The target is a pentapeptide MXKDX repeat protein from an unclassified Rhizobium, possibly just one domain of it. The site is a mostly helical surface with acidic and methionine side chains, and the binder is an antibody Fv.

Target: MLKFTLAAAFLASAFAVHVYAQEKMLKCDEPTVMQMSADADAMTDASKKAEAMKEMNLAKEAFKTQMVDECMMHMENARKTMGKS

Starting design: VH: EVQLQESGPSLVKPSQTLSLTCSVTGDSIRSTRWSWIRKFPGNKLEYMGYISVFGRTGYHPSLKSRISITRDTSKNQHYLQLSSVTTEDTATYYCANGGFAYWGEGTLVTVSA VL: DIVLTQSPATLSVTPGDSVSLSCRASQSVDDILHWYQQKSHESPRLLIKYASTLESGIPSRFSGSGSGTDFTLSINSVETEDFGMYFCQQLKTSLSTFGGGTKLEIK

Predicted structure:
Amino acid sequence: MLKFTLAAAFLASAFAVHVYAQEKMLKCDEPTVMQMSADADAMTDASKKAEAMKEMNLAKEAFKTQMVDECMMHMENARKTMGKS
Amino acid sequence: EVQLQESGPSLVKPSQTLSLTCSVTGDSIRSTRWSWIRKFPGNKLEYMGYISVFGRTGYHPSLKSRISITRDTSKNQHYLQLSSVTTEDTATYYCANGGFAYWGEGTLVTVSA
Amino acid sequence: DIVLTQSPATLSVTPGDSVSLSCRASQSVDDILHWYQQKSHESPRLLIKYASTLESGIPSRFSGSGSGTDFTLSINSVETEDFGMYFCQQLKTSLSTFGGGTKLEIK
Repeated sequence: MLKFTLAAAFLASAFAVHVYAQEKMLKCDEPTVMQMSADADAMTDASKKAEAMKEMNLAKEAFKTQMVDECMMHMENARKTMGKS
Repeated sequence: EVQLQESGPSLVKPSQTLSLTCSVTGDSIRSTRWSWIRKFPGNKLEYMGYISVFGRTGYHPSLKSRISITRDTSKNQHYLQLSSVTTEDTATYYCANGGFAYWGEGTLVTVSA
Repeated sequence: DIVLTQSPATLSVTPGDSVSLSCRASQSVDDILHWYQQKSHESPRLLIKYASTLESGIPSRFSGSGSGTDFTLSINSVETEDFGMYFCQQLKTSLSTFGGGTKLEIK
């Protein structure tokens, strides 16, 4: 009569609930901005380097002027450019 | 090219709410922070507040109880509301981008009975 | 609040003169200070970023210097189109502030 199907379904649900619970924005602080600028400058793909450096220059300006959300957005854009390939 | 244009009433009565629109062309309002600034008679500038790329706001402390900055990203517009106005709110109102390289033409708002 | 004090309030000059406009901050703003020109019936025009960086399209007769609390905008050989109001702005804090302005007028 009763099978293991319910137990398996609950285990699968438990694993599904352990999902991908965090998308973490980079902190807009001087060490992170400086490190990511250095990482962008070290890239070898010229097109991706140019795009990442543009985003990091905008992040640095936003950091200097206390535009935290803008800084975080630009760092995330740079990370996406640098993290693919 | 980026262009900003303020629009709204030029005359508002005391105790009413002043409502202004900043329309942006040539860039997305999601790409930078947007600010409202006003210039009083006598050429004094006041930074009123901003809306960030994530929709968070910051307001001048003297205006905090009366000001609201909002946006509609589908219309590429952001908005200023200033409640309970008095004649001291008579000014030219500007919107500007996050780097302050681009400003609207400004709109004079007179508060008068 | 960071208060910016501009001096002089009015500066009367003849075209061809070289001038300096002062902006003093009540506390350090590092180099995070911009300069603007505003002519009658126009919007502010960004001249100088970060104390000394000339904005693209601005004539080289404009220059900026200073850091911390004391800043100077210099105009070498004033031209007739340069008359108007000049403002400094600090952006070190998330709610920026403007100076009271200097009026540059023809003598």

All structures and outcomes here are computed, and none comes from experiment. Binder residues carry H: (heavy chain) or L: (light chain) and are numbered sequentially along each chain; unprefixed residues are the target's.

At the start, H:R33 in CDR-H1 lies against M67 and forms a salt bridge with E70. In CDR-H2, H:S52 hydrogen-bonds to D69, H:R56 pairs with its charge, and H:V53 and H:F54 cover it along with M73. L:I32, L:Y50 and L:L91 meet K64, E61 and T65, respectively. This is the first working design.

## Candidate 1

H:V53K/H:F54Y is predicted to render the binder far less potent. H:V53 sits against D69, E70 and M73, with a backbone hydrogen bond to E70, while H:F54 touches M25, D69, M72 and M73. The variant has no reliable pose. Lysine may fit the valine's space poorly despite the nearby acids, though the tyrosine could also be responsible.

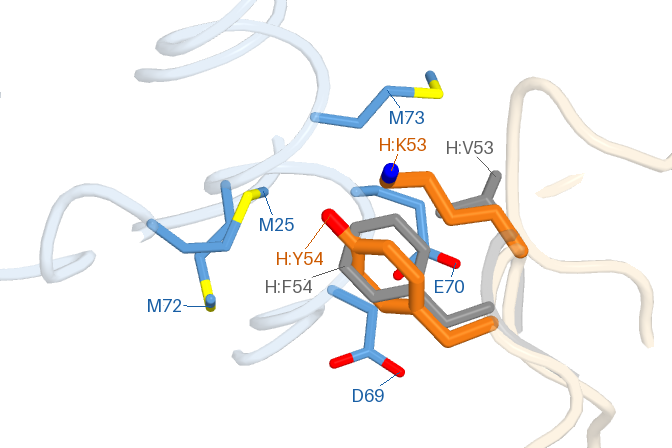
H:V53K/H:F54Y on the earlier pose near D69, E70 and M73, with old side chains gray, new ones orange and target residues blue. Throughout, dashed lines are the polar contacts of just the one model drawn; only those that persist from model to model count as bonds in the text.

## Candidate 2

What H:S52R/L:K92Y does to predicted binding is weaken it greatly. The small H:S52 hydrogen-bonds to D69, whereas L:K92 in CDR-L3 only grazes K64 and Q66. No dependable complex emerges. Arginine complements aspartate in charge, but may need more room than the serine leaves.

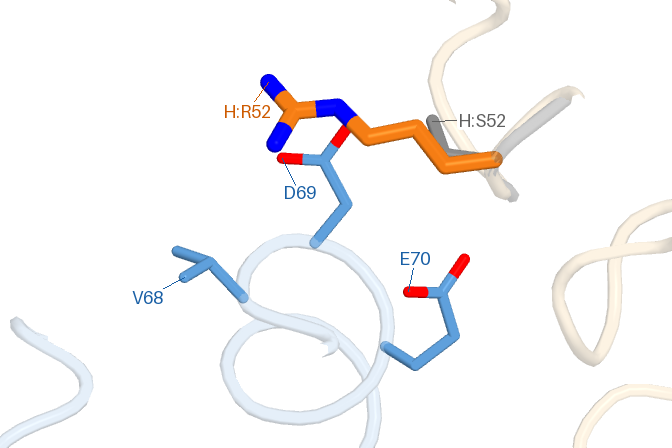
H:S52R laid onto the earlier pose beside V68, D69 and E70.

## Candidate 3

Upon H:R30N/H:V53T, the complex is expected to form less readily. CDR-H1 position H:30 skims M73 before and after. H:T53 keeps the backbone bond to E70 and the packing on E70 and M73, but loses D69, and the pose shifts. Threonine's hydroxyl may be a poor substitute for valine's methyl; removing a positive charge near an acidic surface could also matter.

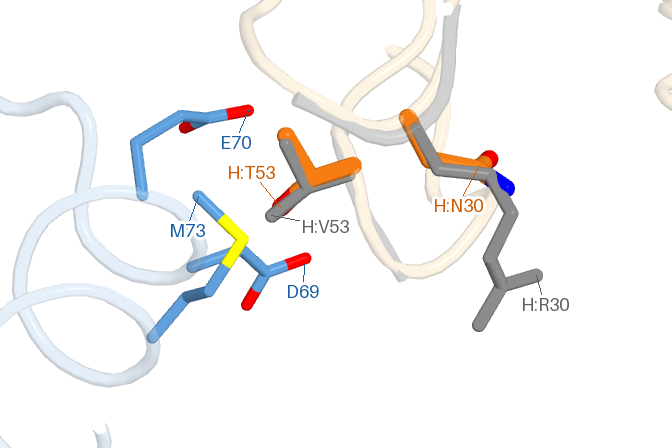
H:R30N/H:V53T with D69, E70 and M73.

## Candidate 4

When H:R56Y/L:D31L is introduced into the working design, modelled binding is sharply weakened. Tyrosine cannot reproduce the salt bridge from H:R56 to D69, and leucine removes a CDR-L1 acid at the fringe of K64. The variant finds no convincing pose, plausibly because charge complementarity suffers on both chains.

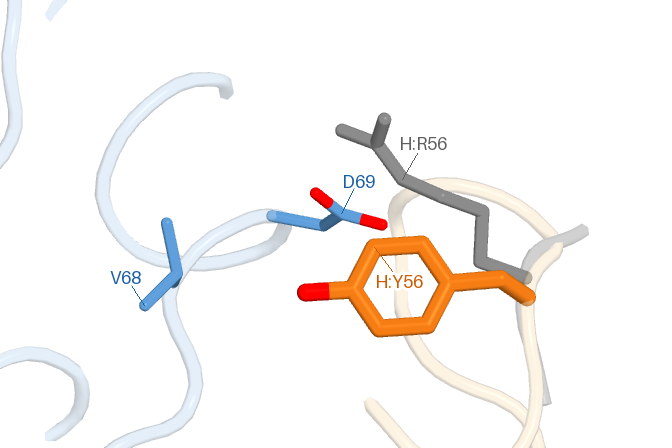
H:R56Y laid onto the earlier pose near V68 and D69.

## Candidate 5

The H:S31I/H:F54S variant's engagement with the target is predicted to fade drastically. H:S31 in CDR-H1 only brushes M73 and H74, while H:F54 spreads over D69 and the neighboring methionines. Serine is probably too short to cover that surface, but with the pose uncertain, the isoleucine's share is unknown.

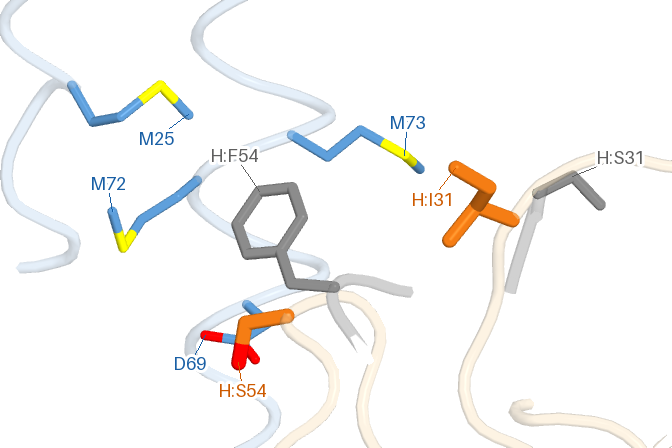
H:S31I/H:F54S on the earlier pose with M25, D69, M72 and M73.

## Candidate 6

H:S31P/L:S94P renders the binder more potent in the prediction. Both serines make only glancing contacts, whereas H:P31 packs against M73 and L:P94, in CDR-L3, against Q66. L:Y50 also gains T65, although H:R30 comes near the like-charged target K54. Proline offers a compact nonpolar ring and restrains the backbone, which may suit either loop. Both changes enter the working design.

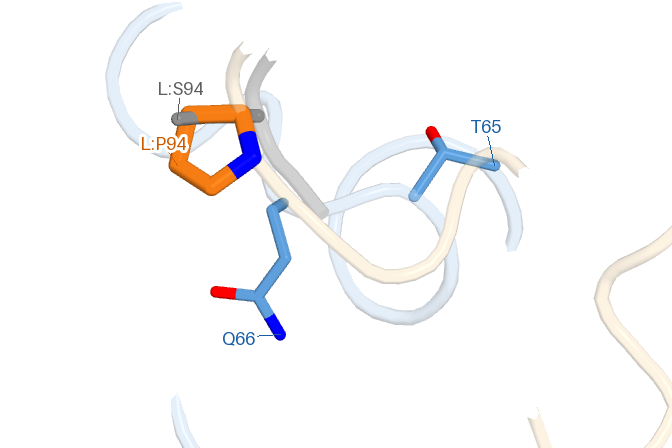
L:S94P beside T65 and Q66.

## Candidate 7

What H:P31M/H:G98V does to computed binding is weaken it. H:M31 barely reaches M73, where the proline sat snugly. In CDR-H3, H:V98 turns glycine's faint contact with M67 into packing, but L:Y50 loses T65. The new nonpolar contact apparently does not make up for the losses.

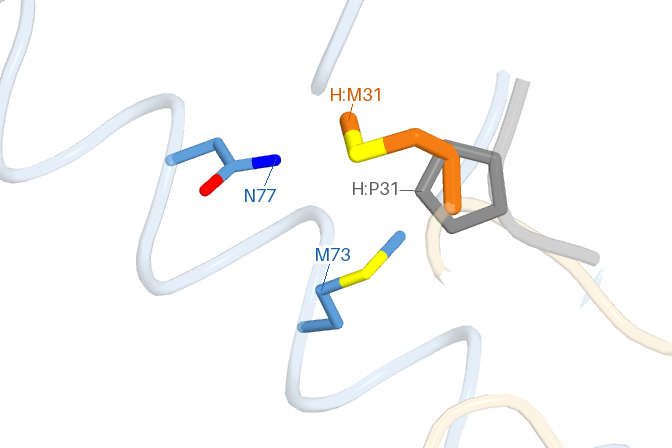
H:P31M near M73 and N77.

## Candidate 8

Upon H:F54L/L:L91W, the modelled complex forms far less readily. In the working design H:F54 rests on D69 and M73, and L:L91 in CDR-L3 on T65. The variant cannot be placed with confidence. Leucine shortens the reach at H:54 and tryptophan may crowd T65; either could be costly.

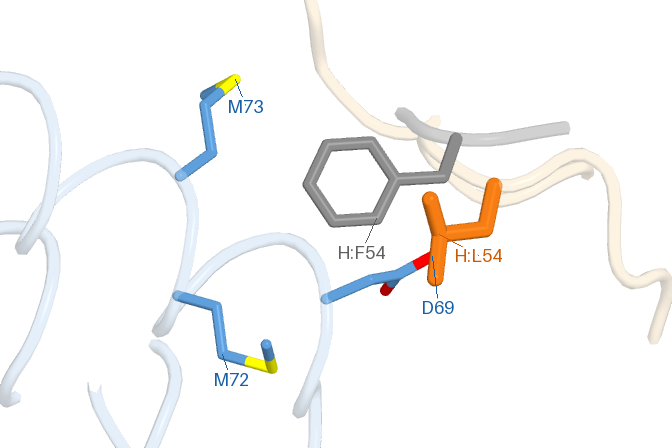
H:F54L with D69, M72 and M73.

## Candidate 9

When H:S52N/H:F54H enters the working design, predicted binding drops steeply. Both changes alter residues touching D69, and no trustworthy pose results. Asparagine can donate a hydrogen bond but may be too large for the serine's place. Histidine keeps a ring at H:54, though a smaller, more polar and usually uncharged one.

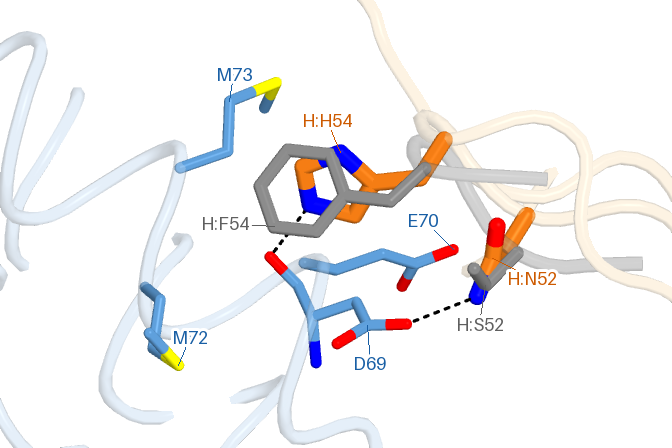
H:S52N/H:F54H among D69, E70, M72 and M73.

## Candidate 10

The H:V53H/L:P94F variant's engagement is expected to fall away sharply. Aromatic rings replace the compact valine against D69, E70 and M73 and the proline against Q66. The pose is unresolved, so crowding at either spot is only an inference.

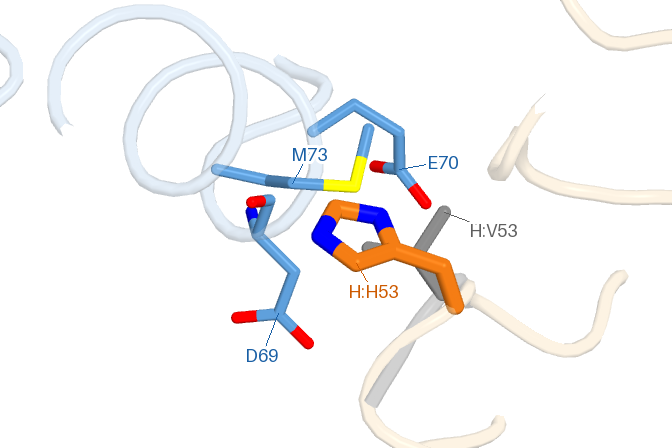
H:V53H laid onto the earlier pose with D69, E70 and M73.

## Candidate 11

H:T32E/L:I32W is predicted to make the binder much less potent. H:T32 in CDR-H1 lies at the edge of E70, where a glutamate could be repelled. L:I32 in CDR-L1 packs on K64, where tryptophan may be too bulky. No credible pose is available to separate these explanations.

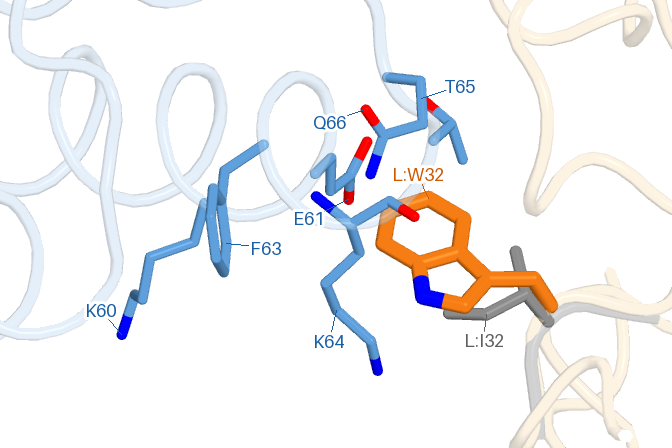
L:I32W laid onto the earlier pose beside the stretch from K60 to Q66.

## Candidate 12

What H:S52R/L:L91V does to modelled binding is weaken it severely. H:R52 trades serine's hydrogen bond for a salt bridge with D69, and L:V91 still meets T65. However, H:R33 loses its salt bridge and packing with E70, and H:V53 loses its backbone bond there.

New backbone hydrogen bonds link H:R33 to E70, H:F54 to D69 and L:K92 to Q66, evidently without compensating. Accommodating the arginine may disrupt the hold on E70.

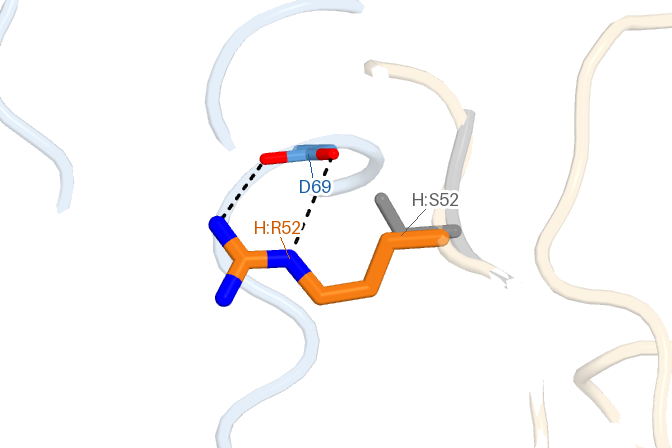
H:S52R at D69, with the old binder laid onto the new pose.

## Candidate 13

Upon H:V53K/L:D31P, the complex is computed to form much less readily. Lysine again replaces the valine against D69, E70 and M73, and proline removes the salt bridge that L:D31 now makes with K64. No pose is well supported. The repeat casts suspicion on H:K53, but the lost charge pair could matter too.

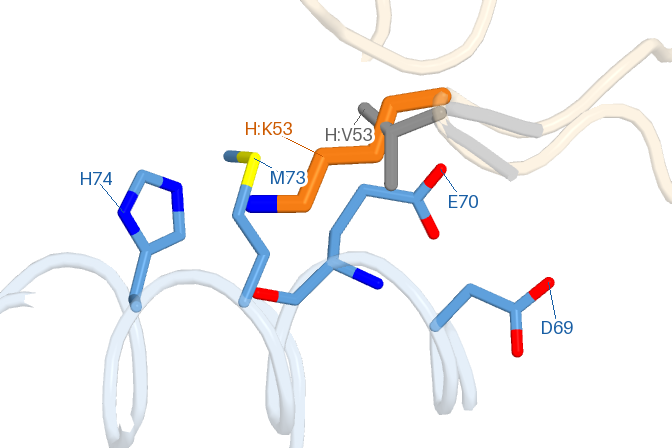
H:V53K laid onto the earlier pose near D69, E70, M73 and H74.

## Candidate 14

When H:S52K/L:I32L is made in the working design, expected binding is greatly weakened. Lysine displaces the hydroxyl bonded to D69, and leucine moves the branch point of the side chain against K64. Without a firm pose the cause is unclear, though the result fits the earlier enlargements of H:S52.

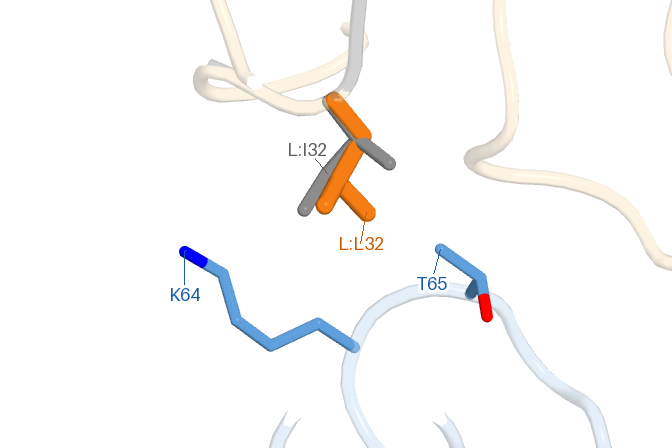
L:I32L laid onto the earlier pose beside K64 and T65.

## Candidate 15

The H:F54R/L:I32V variant's engagement with the target is predicted to intensify. H:R54 keeps the packing on D69 but gives up M73, and L:V32 only brushes K64 and T65 where isoleucine packed on K64. These thinner contacts do not explain the gain. Arginine's charge may suit the acidic surroundings, although it shows no salt bridge. Both changes join the working design.

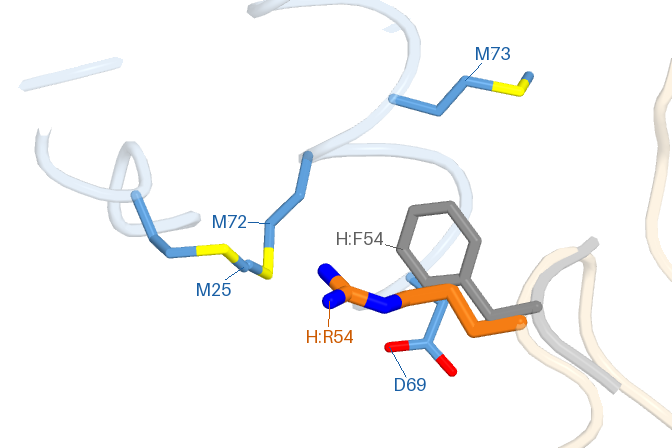
H:F54R with M25, D69, M72 and M73.

## Candidate 16

H:R56Y/H:G98Y renders the binder far less potent in the model. H:Y56 hardly touches D69, so the salt bridge is gone. H:Y98 adds packing on A62 and M67, and L:K92 gains a backbone hydrogen bond to Q66, but L:Y50 loses T65. As in candidate 4, the charge at H:56 seems hard to spare, though the bulk at H:98 may contribute.

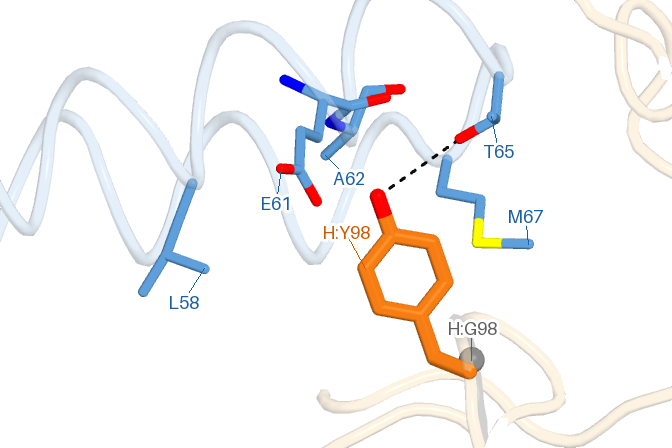
H:G98Y among L58, E61, A62, T65 and M67.

## Candidate 17

What H:V53I/L:T93A does to predicted binding is weaken it. H:I53 keeps all of valine's contacts, and H:R56 adds packing on D69. In CDR-L3, L:A93 still grazes Q66 but loses threonine's light touch on T65. The contacts offer little explanation, though the fit at H:53 may be tight enough for one extra carbon to count.

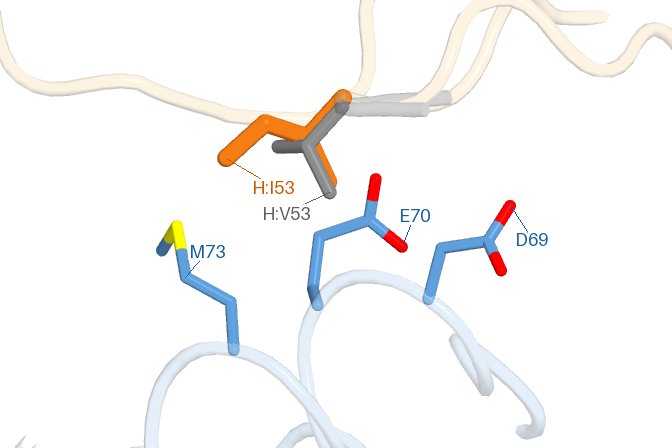
H:V53I against D69, E70 and M73.

## Candidate 18

Upon H:W34V/H:G98E, the complex is expected to form more readily. Position H:34 in CDR-H1 makes no lasting target contact before or after. Where glycine merely skimmed M67, H:E98 packs on E70 and H74 and hydrogen-bonds to H74. Framework residue L:K49 gains a salt bridge with E61, and H:R30 is no longer close to target K54, though H:P31 loses its packing on M73.

Glutamate may find a polar partner that valine and tyrosine miss, while the smaller H:V34 could help indirectly by letting the loops settle differently. Both changes are kept.

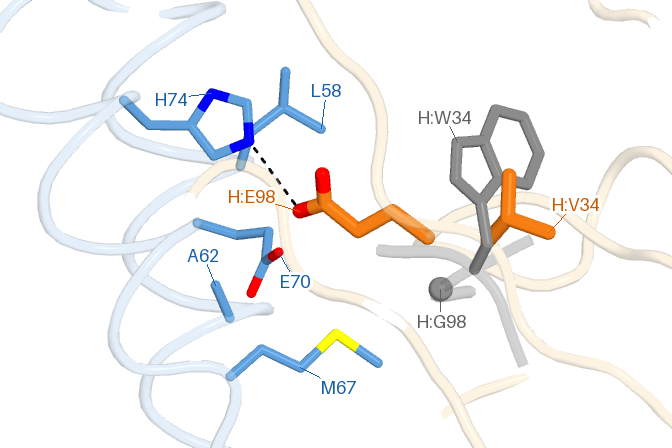
H:W34V/H:G98E with L58, A62, M67, E70 and H74.

## The best design

Candidate 18 is the best overall, with a confidently modelled interface and far better predicted binding than the start. It carries H:S31P/H:W34V/H:F54R/H:G98E and L:I32V/L:S94P.

Final design: VH: EVQLQESGPSLVKPSQTLSLTCSVTGDSIRPTRVSWIRKFPGNKLEYMGYISVRGRTGYHPSLKSRISITRDTSKNQHYLQLSSVTTEDTATYYCANEGFAYWGEGTLVTVSA VL: DIVLTQSPATLSVTPGDSVSLSCRASQSVDDVLHWYQQKSHESPRLLIKYASTLESGIPSRFSGSGSGTDFTLSINSVETEDFGMYFCQQLKTPLSTFGGGTKLEIK

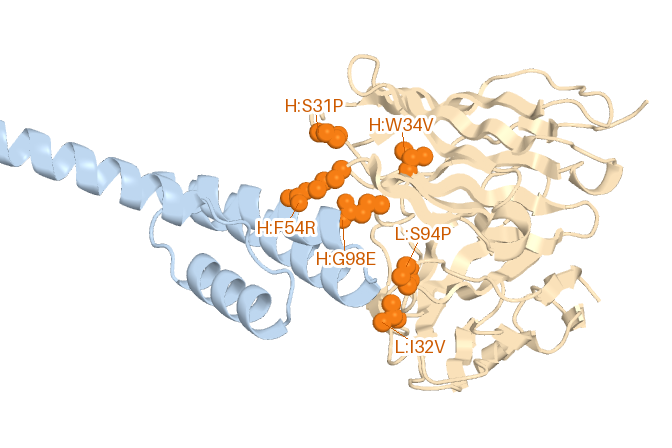
The final complex, with the target pale blue, the binder pale orange and side chains that differ from the start as orange spheres.

## What this target wants

The predictions favor a binder built around D69 and E70. That means a small hydrogen-bond donor at H:52, a compact valine at H:53, and arginines at H:33 and H:56 for salt bridges to E70 and D69. H:54 need not be aromatic, since arginine serves there in the best design. At the edge, H:R30 pairs with E55 and rests on N77, and glutamate at H:98 reaches H74.

On the light chain, they favor an acid at L:31 for K64, a base at L:49 for E61, and packing from L:Y50 along E61, K64 and T65, from L:L91 on T65 and from L:P94 on Q66. Proline at H:31 and valines at H:34 and L:32 accompany the gains, but every change arrives with a partner, so none earns credit alone.

The predictions argue against enlarging H:52, replacing H:V53, trading H:R56 for tyrosine, using valine or tyrosine at H:98, and putting bulky rings at L:32, L:91 or L:94. An added salt bridge or packing contact appears worthwhile only if the existing hold on D69 and E70 survives.